# Reading a nanobody interface on a racemase family protein

The surface covered by the starting binder includes one face of a helix and a nearby hydrophobic strand, with charged side chains around the edges. It belongs to an aspartate/glutamate racemase family protein from Bacteroidota, and the sequence may represent just one domain. The binder is a 125-residue nanobody. All structures and binding outcomes here come from computer prediction, not measurement.

Target sequence: MKKIGLVGGMSWVSTMDYYKFINEGINEKLGGLHFGECIIYSLNFSDIQEKGWVNSYELLLHACESLKRSGADALVLPIFL

Starting nanobody: EVQLVESGGGLVQPGGSLRLSCAASGVTNSFILTGWFRQAPGKGREFVATHFYYNGEERTNYADSVKGRFTISRDNAGNSVYLQMNSLRAEDTAVYYCLFLEQDPDYDFLFLFYWGQGTQVTVSS

Predicted complex (target, then binder):
Amino acid sequence: MKKIGLVGGMSWVSTMDYYKFINEGINEKLGGLHFGECIIYSLNFSDIQEKGWVNSYELLLHACESLKRSGADALVLPIFL
Amino acid sequence: EVQLVESGGGLVQPGGSLRLSCAASGVTNSFILTGWFRQAPGKGREFVATHFYYNGEERTNYADSVKGRFTISRDNAGNSVYLQMNSLRAEDTAVYYCLFLEQDPDYDFLFLFYWGQGTQVTVSS
């Protein structure tokens, strides 16, 4: 089972929904009491808002790097344009 | 399983050019995001450029410090990404890392994130 890194905080309310979705998706596939082993890197939304989405790639890359170093095998990422 | 190999780094004079390459092996799906970031001595990692491709949407983004000088591109036939670096400056001296993001084969909401070991770029007279 892959250890999951979730890049969140954009917003924290949406992150709660993603966390729920991840666990429901795994449980539907595996059944029983199977859920995701998960690390959440919750960004400070103020940092995103100040920089705008175009300039937030550094924050996103840092979060991904941190999750990977912490042992995440797969990531859940918001999609930015 | 996926391995990334960066190449093309080296020593160059200010105003010179280099082309970095990053080749991915062991890939099972198309990459959604590819890109480059760099780390100068004593500094954190800095975003350089990304190429995003998903559902026919294609976007390229650059850090302000490299806009107009660097160009990211991708091989249509393979899983290689390139960074053409022109008008190089001393401030561009860093280890450059490529990154790739591949959709997980079992769960469509999960992504596998990879980066390489880096290639050194040194801009000095």

Numbering runs sequentially along each chain rather than following an antibody scheme. Residues belong to the binder unless labelled as the target's. Each candidate is built from, and compared with, the incumbent: the best design so far.

## The CDR3 loop

Problem: Would you keep Y107->W + F109->M or drop it?

Solution: Drop it; predicted binding suffers. In the incumbent, Y107 rests against target I26 and K29, and F109 against target F21 and I22. The candidate has no reliable placement, so its contacts are unknown. A larger ring or a flexible methionine may fit this patch less well, but the two effects cannot be separated.

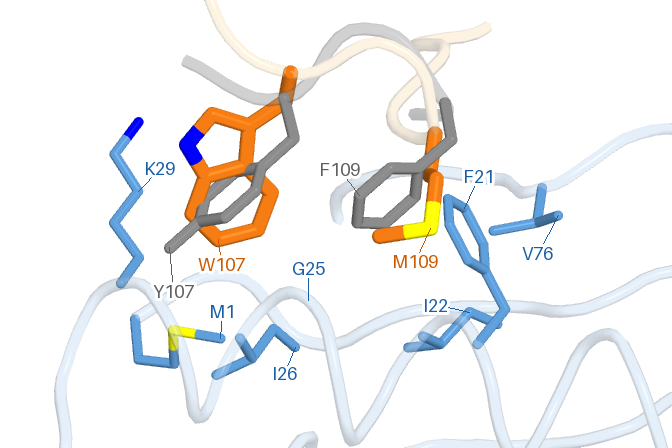
Y107->W + F109->M laid onto the incumbent's pose near target F21, I22, I26 and K29, with old side chains gray, new ones orange and target residues blue. Here and below, any dashes link polar atoms that lie close in one sampled model; some don't hold up in repeat predictions, and the text doesn't count them.

Problem: Is Y107->N + L112->E a predicted gain, loss or wash?

Solution: A loss, with no dependable pose. Asparagine removes the ring that covers target I26 and K29, while glutamate puts a charge where L112 meets target K2 and A74. Giving up nonpolar surface at both sites is a plausible cause.

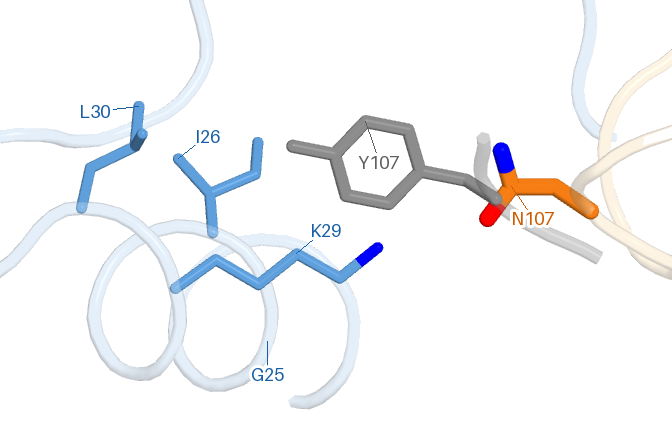
Y107->N beside target G25, I26, K29 and L30.

Problem: Rank L33->I + D108->P + L112->Y against the incumbent: which is predicted to bind more strongly?

Solution: The candidate appears stronger, and it becomes the incumbent. I33 reaches target Y57, whereas L33 had no steady partner. P108 grazes target I79, and Y112 keeps the contact with target A74 but not K2.

The pose also shifts. F52 takes over from F47 against target Y57, and F109 gains contact with target I79 and a backbone hydrogen bond with target L77. D104 loses its salt bridge with target K2, and D106 its hydrogen bond to target K29. The new contacts seem to outweigh these losses, though no single mutation can take the credit.

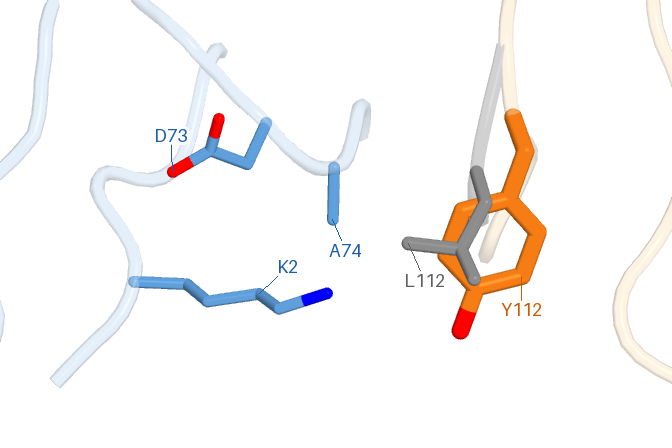
L112->Y beside target K2, D73 and A74.

## Along the target helix and strand

Problem: Is I33->Y + F52->Y one to keep or to drop?

Solution: Drop it; predicted binding falls sharply. I33 and F52 both lie against target Y57, and the candidate finds no convincing pose. The mutations add bulk and two hydroxyl groups, which may crowd that ring or bury polar atoms without partners.

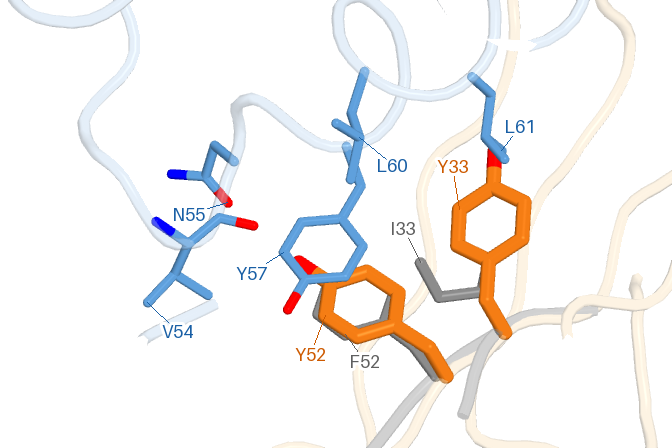
I33->Y + F52->Y laid onto the incumbent's pose near target V54, Y57 and L61.

Problem: A quick check on L101->K + F111->W: predicted gain, loss or wash?

Solution: A wash, and the incumbent stays. L101 only brushes target L75 and L77, while K101, in a different pose, lies against target L81 and hydrogen-bonds to its backbone. W111 retains the backbone bond with target L75 but loses the contact F111 makes with target L77. The gains and losses may simply cancel.

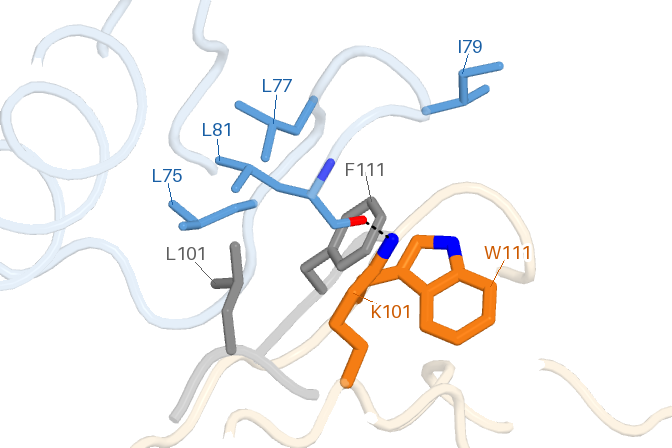
L101->K + F111->W near target L75, L77, I79 and L81.

Problem: Which is expected to bind more strongly, T50->K + L99->P or the incumbent?

Solution: The incumbent is. Its T50 and L99 both touch target L61 on the helix, and the candidate cannot be placed with confidence. Lysine brings a long, charged chain to a hydrophobic spot, and proline constrains the backbone at the base of CDR3. Either could be responsible.

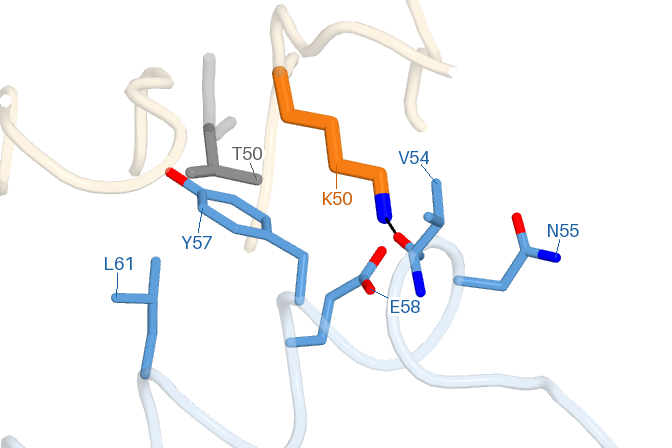
T50->K near target Y57, E58 and L61.

Problem: Would you keep or drop N29->G + F113->L?

Solution: Keep it as the new incumbent; predicted binding improves. Position 29 has no steady target contact before or after. F113 lies among target C64, K68 and L75, whereas the smaller L113 meets target C64 and E65, preserving the backbone hydrogen bond to target K68.

Elsewhere, I32 and F52 reach target F80, T50 bonds to the backbone of target S56, and F109 leaves target I79. Leucine may sit more easily against the helix, or glycine may let CDR1 adjust.

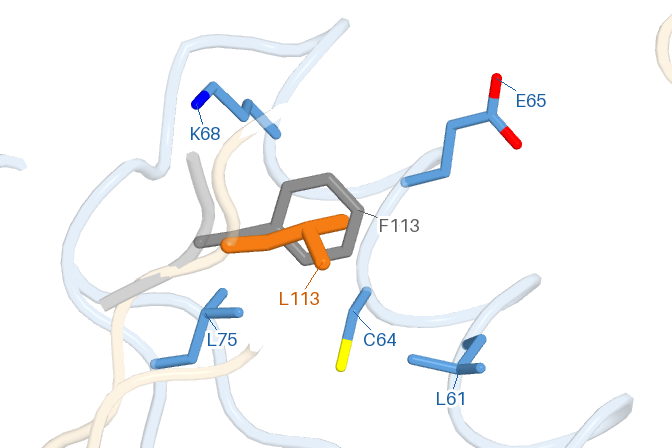
F113->L beside target C64, E65, K68 and L75.

## CDR1, CDR2 and target F80

Problem: Does S30->N + I32->L give a predicted gain, a loss or a wash?

Solution: A large loss. Position 30 stays without a steady partner, and L32 touches target F80 just as I32 does. However, T50 loses its bond to target S56, and N61 loses both its hydrogen bond and its packing with target N55. The cost seems indirect, and the local contacts do not explain it.

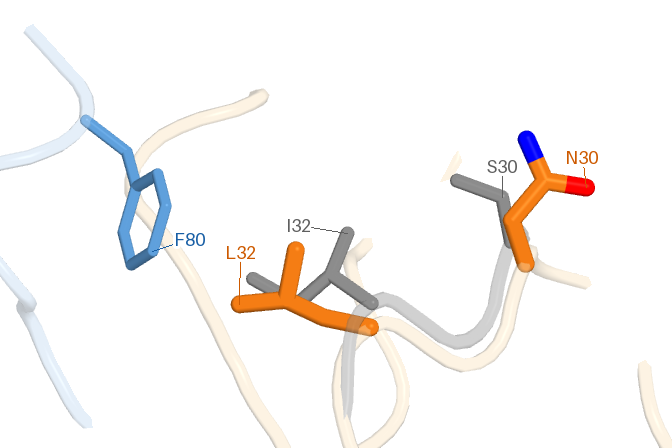
S30->N + I32->L, with target F80.

Problem: How does F31->P + I32->L rank against the incumbent in predicted binding?

Solution: The incumbent is far stronger, and the candidate has no trustworthy pose. F31 makes no steady target contact, but proline there could reshape the loop that presents residue 32 to target F80. Its effect cannot be separated from that of the leucine.

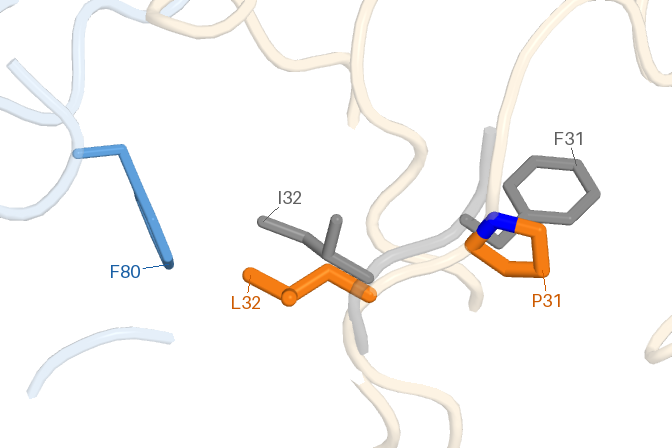
F31->P + I32->L, with target F80.

Problem: Should I33->V + R59->A + L113->K be kept or dropped?

Solution: Drop it; predicted binding suffers badly, and no reliable pose emerges. Three contacting residues change together: I33 against target Y57 and L61, R59 against target V54, and L113 against target C64 and E65. Valine and alanine have less reach, and lysine adds a positive charge near target K68. Any of these could contribute.

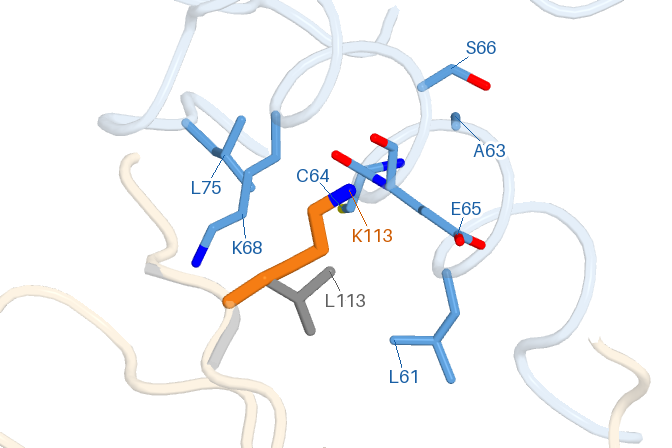
L113->K laid onto the incumbent's pose near target C64, E65 and K68.

Problem: What is the prediction for I32->L + Y53->D + E102->I: gain, loss or wash?

Solution: A large loss. L32 still meets target F80, and positions 53 and 102 have no steady contacts in either design. F52 leaves target F80, and the bonds from T50 and N61 to the backbone of target S56 and N55 disappear. A new bond from N61 to target E58 and new packing of L113 against target K68 apparently do not compensate.

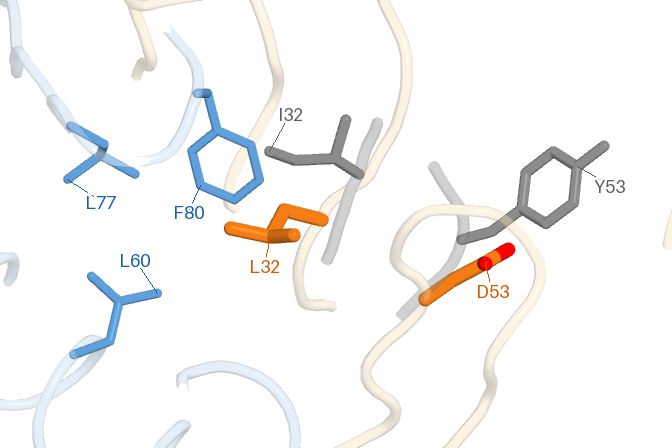
I32->L + Y53->D near target L60, L77 and F80.

Problem: Rank I32->L + Y53->D against the incumbent: which has the stronger modelled binding?

Solution: The incumbent, by a wide margin, so the previous loss does not require E102->I. L32 keeps target F80, and D53 has no steady partner. N61 gains contact with target Y57, but I33 loses it, while T50 and F52 again part from target S56 and F80. The pair may unsettle neighbouring loop residues.

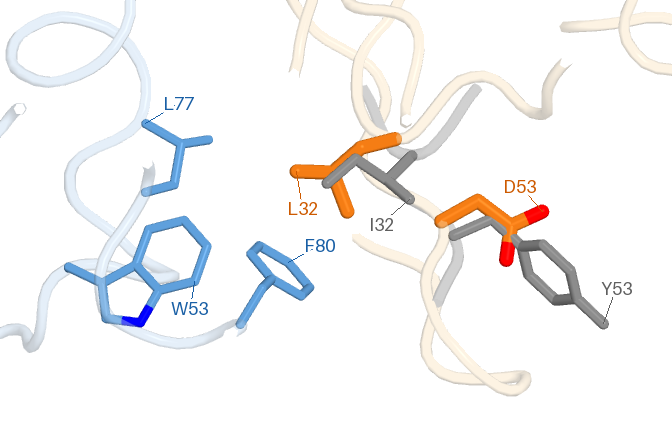
I32->L + Y53->D near target W53, L77 and F80.

Problem: Would you keep I32->L + Y53->D + E57->I or drop it?

Solution: Drop it; predicted binding is much weaker. Of the three original residues, only I32 has a steady partner, target F80. Adding E57->I does not rescue the previous pair, and with the pose uncertain, contacts cannot say why.

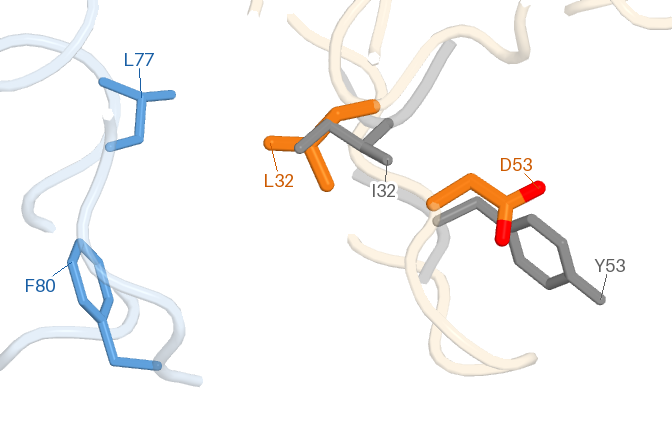
I32->L + Y53->D near target L77 and F80.

## CDR3 at the target's C-terminal end

Problem: Is I32->F + F109->M a computed gain, loss or wash?

Solution: A loss. F32 fails to hold the contact I32 makes with target F80. F109 touches target L81, whereas M109 meets target Y18 and forms a backbone bond with target L77. F52 also loses target F80, and T50 and N61 lose their bonds to target S56 and N55. A ring at position 32 may be too bulky, although the methionine could share the blame.

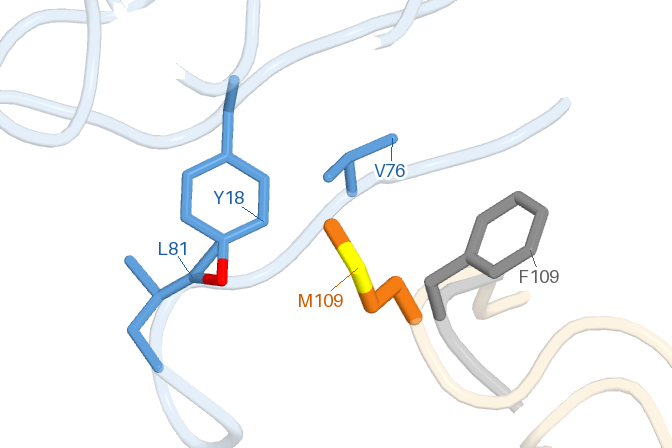
F109->M near target Y18, V76 and L81.

Problem: Which is predicted to bind more strongly, L99->F + F111->G or the incumbent?

Solution: The incumbent, by far; the candidate has no credible placement. L99 touches target L61, and F111 covers target L77 and F80 while pairing its backbone with target L75. Glycine removes that ring and may loosen the pairing, and phenylalanine at 99 may crowd the helix.

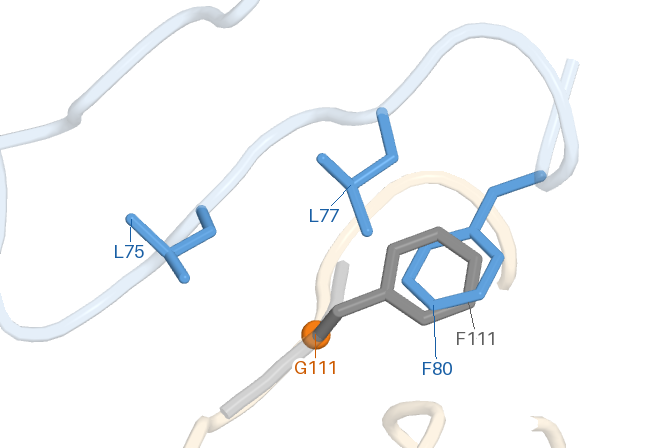
F111->G beside target L75, L77 and F80.

## The CDR1 and CDR2 edge

Problem: Is S30->N + N55->R a candidate to keep or to drop?

Solution: Keep it; predicted binding improves, making it the incumbent. Position 30 still has no steady partner, and R55 just reaches target F80, where the binder's N55 had no steady contact. Arginine can lie favorably against an aromatic ring, but so light a touch hardly explains the gain. S30->N, earlier part of a large loss, is evidently tolerated in this combination.

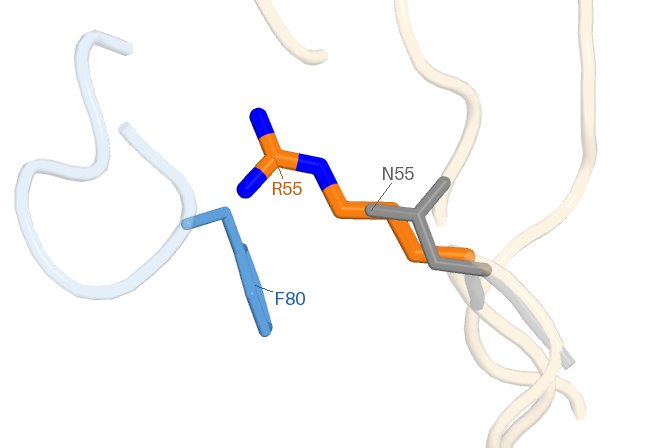
N55->R near target F80.

Problem: A quick check on I32->L + E57->I: predicted gain, loss or wash?

Solution: A gain, and both mutations carry forward. L32 maintains contact with target F80, and I57 skims target V54, where E57 had no steady partner. T50 now lies against target Y57 and hydrogen-bonds to it, and F52 gains target W53. R45 loses its salt bridge with target E65, and F47 leaves target S56 and E58.

A nonpolar residue at 57 may help CDR2 settle against these aromatics. Yet both mutations appeared in an earlier large loss, with Y53->D and before N30 and R55 were present, so their value appears to depend on context.

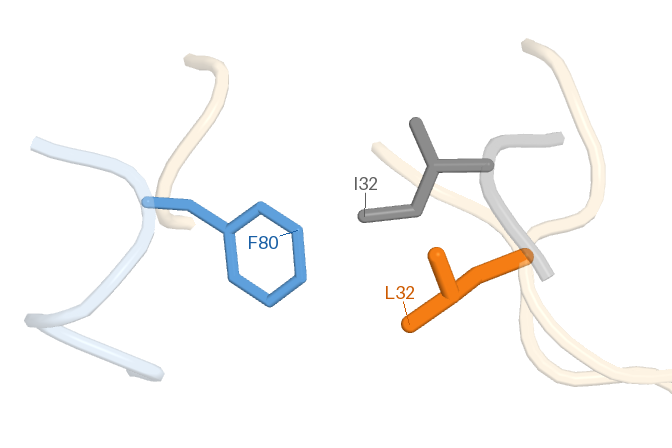
I32->L beside target F80.

Problem: Rank Y53->D + E102->I against the incumbent: which is expected to bind more strongly?

Solution: Neither; they look equivalent, so the incumbent stays. Neither position has a steady target contact before or after, and W115 picks up target E65. Together with L32, these same mutations gave a large predicted loss on the earlier incumbent, again suggesting that the surrounding sequence matters.

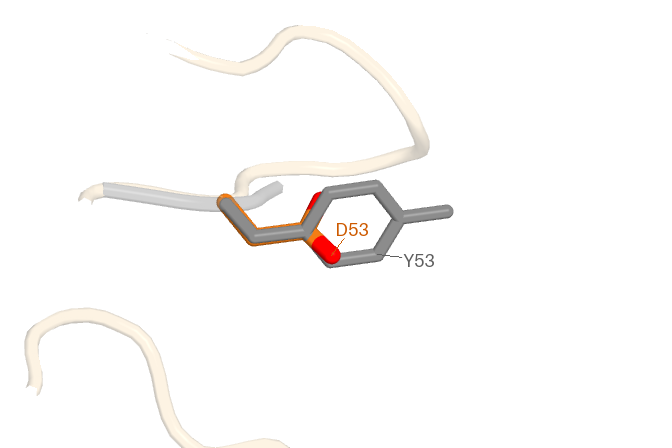
Y53->D, with no target residue close enough to be drawn.

## The whole interface

The best design carries N29->G + S30->N + I32->L + L33->I + N55->R + E57->I + D108->P + L112->Y + F113->L. It is predicted to bind far better than the starting nanobody, with moderate confidence in the modelled interface.

Final nanobody: EVQLVESGGGLVQPGGSLRLSCAASGVTGNFLITGWFRQAPGKGREFVATHFYYRGIERTNYADSVKGRFTISRDNAGNSVYLQMNSLRAEDTAVYYCLFLEQDPDYPFLFYLYWGQGTQVTVSS

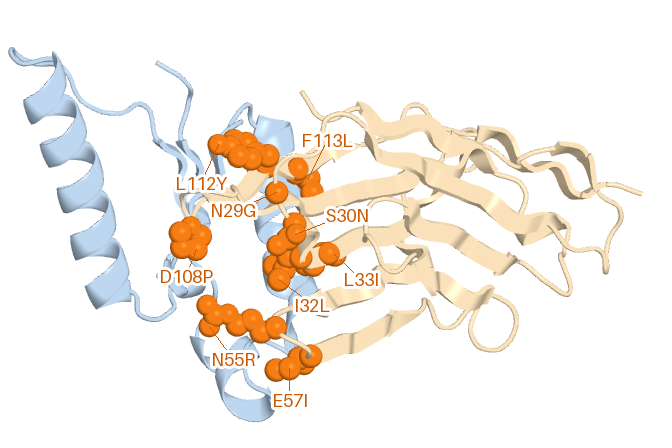
The final complex, with the target pale blue, the binder pale orange and side chains that differ from the start shown as orange spheres.

The predictions favor largely hydrophobic coverage of the target's helix and aromatic residues. Medium-sized aliphatic side chains at 32, 33, 99 and 101 meet target F80, Y57, L61 and C64. Aromatic F52 and Y54 cover target W53 and extend to target Y57 and F80, respectively. T50, R59 and N61 supply hydrogen bonds around target N55, Y57 and E58.

They also favor a CDR3 that runs along the target strand, with the backbones of F109 and F111 bonded to target L77 and L75. The rings of those two residues cover target L81, L77 and F80, while L110 and Y112 flank target A74. L113 rests against target E65 and K68 and holds a backbone bond to the latter.

The predictions disfavor combinations that put aromatic bulk at 32, 33 or 99, lysine at 50 or 113, proline at 31 or 99, or glycine at 111. Because every candidate changes several residues, these cautions apply to combinations, and a mutation rejected in one setting may be worth testing in another.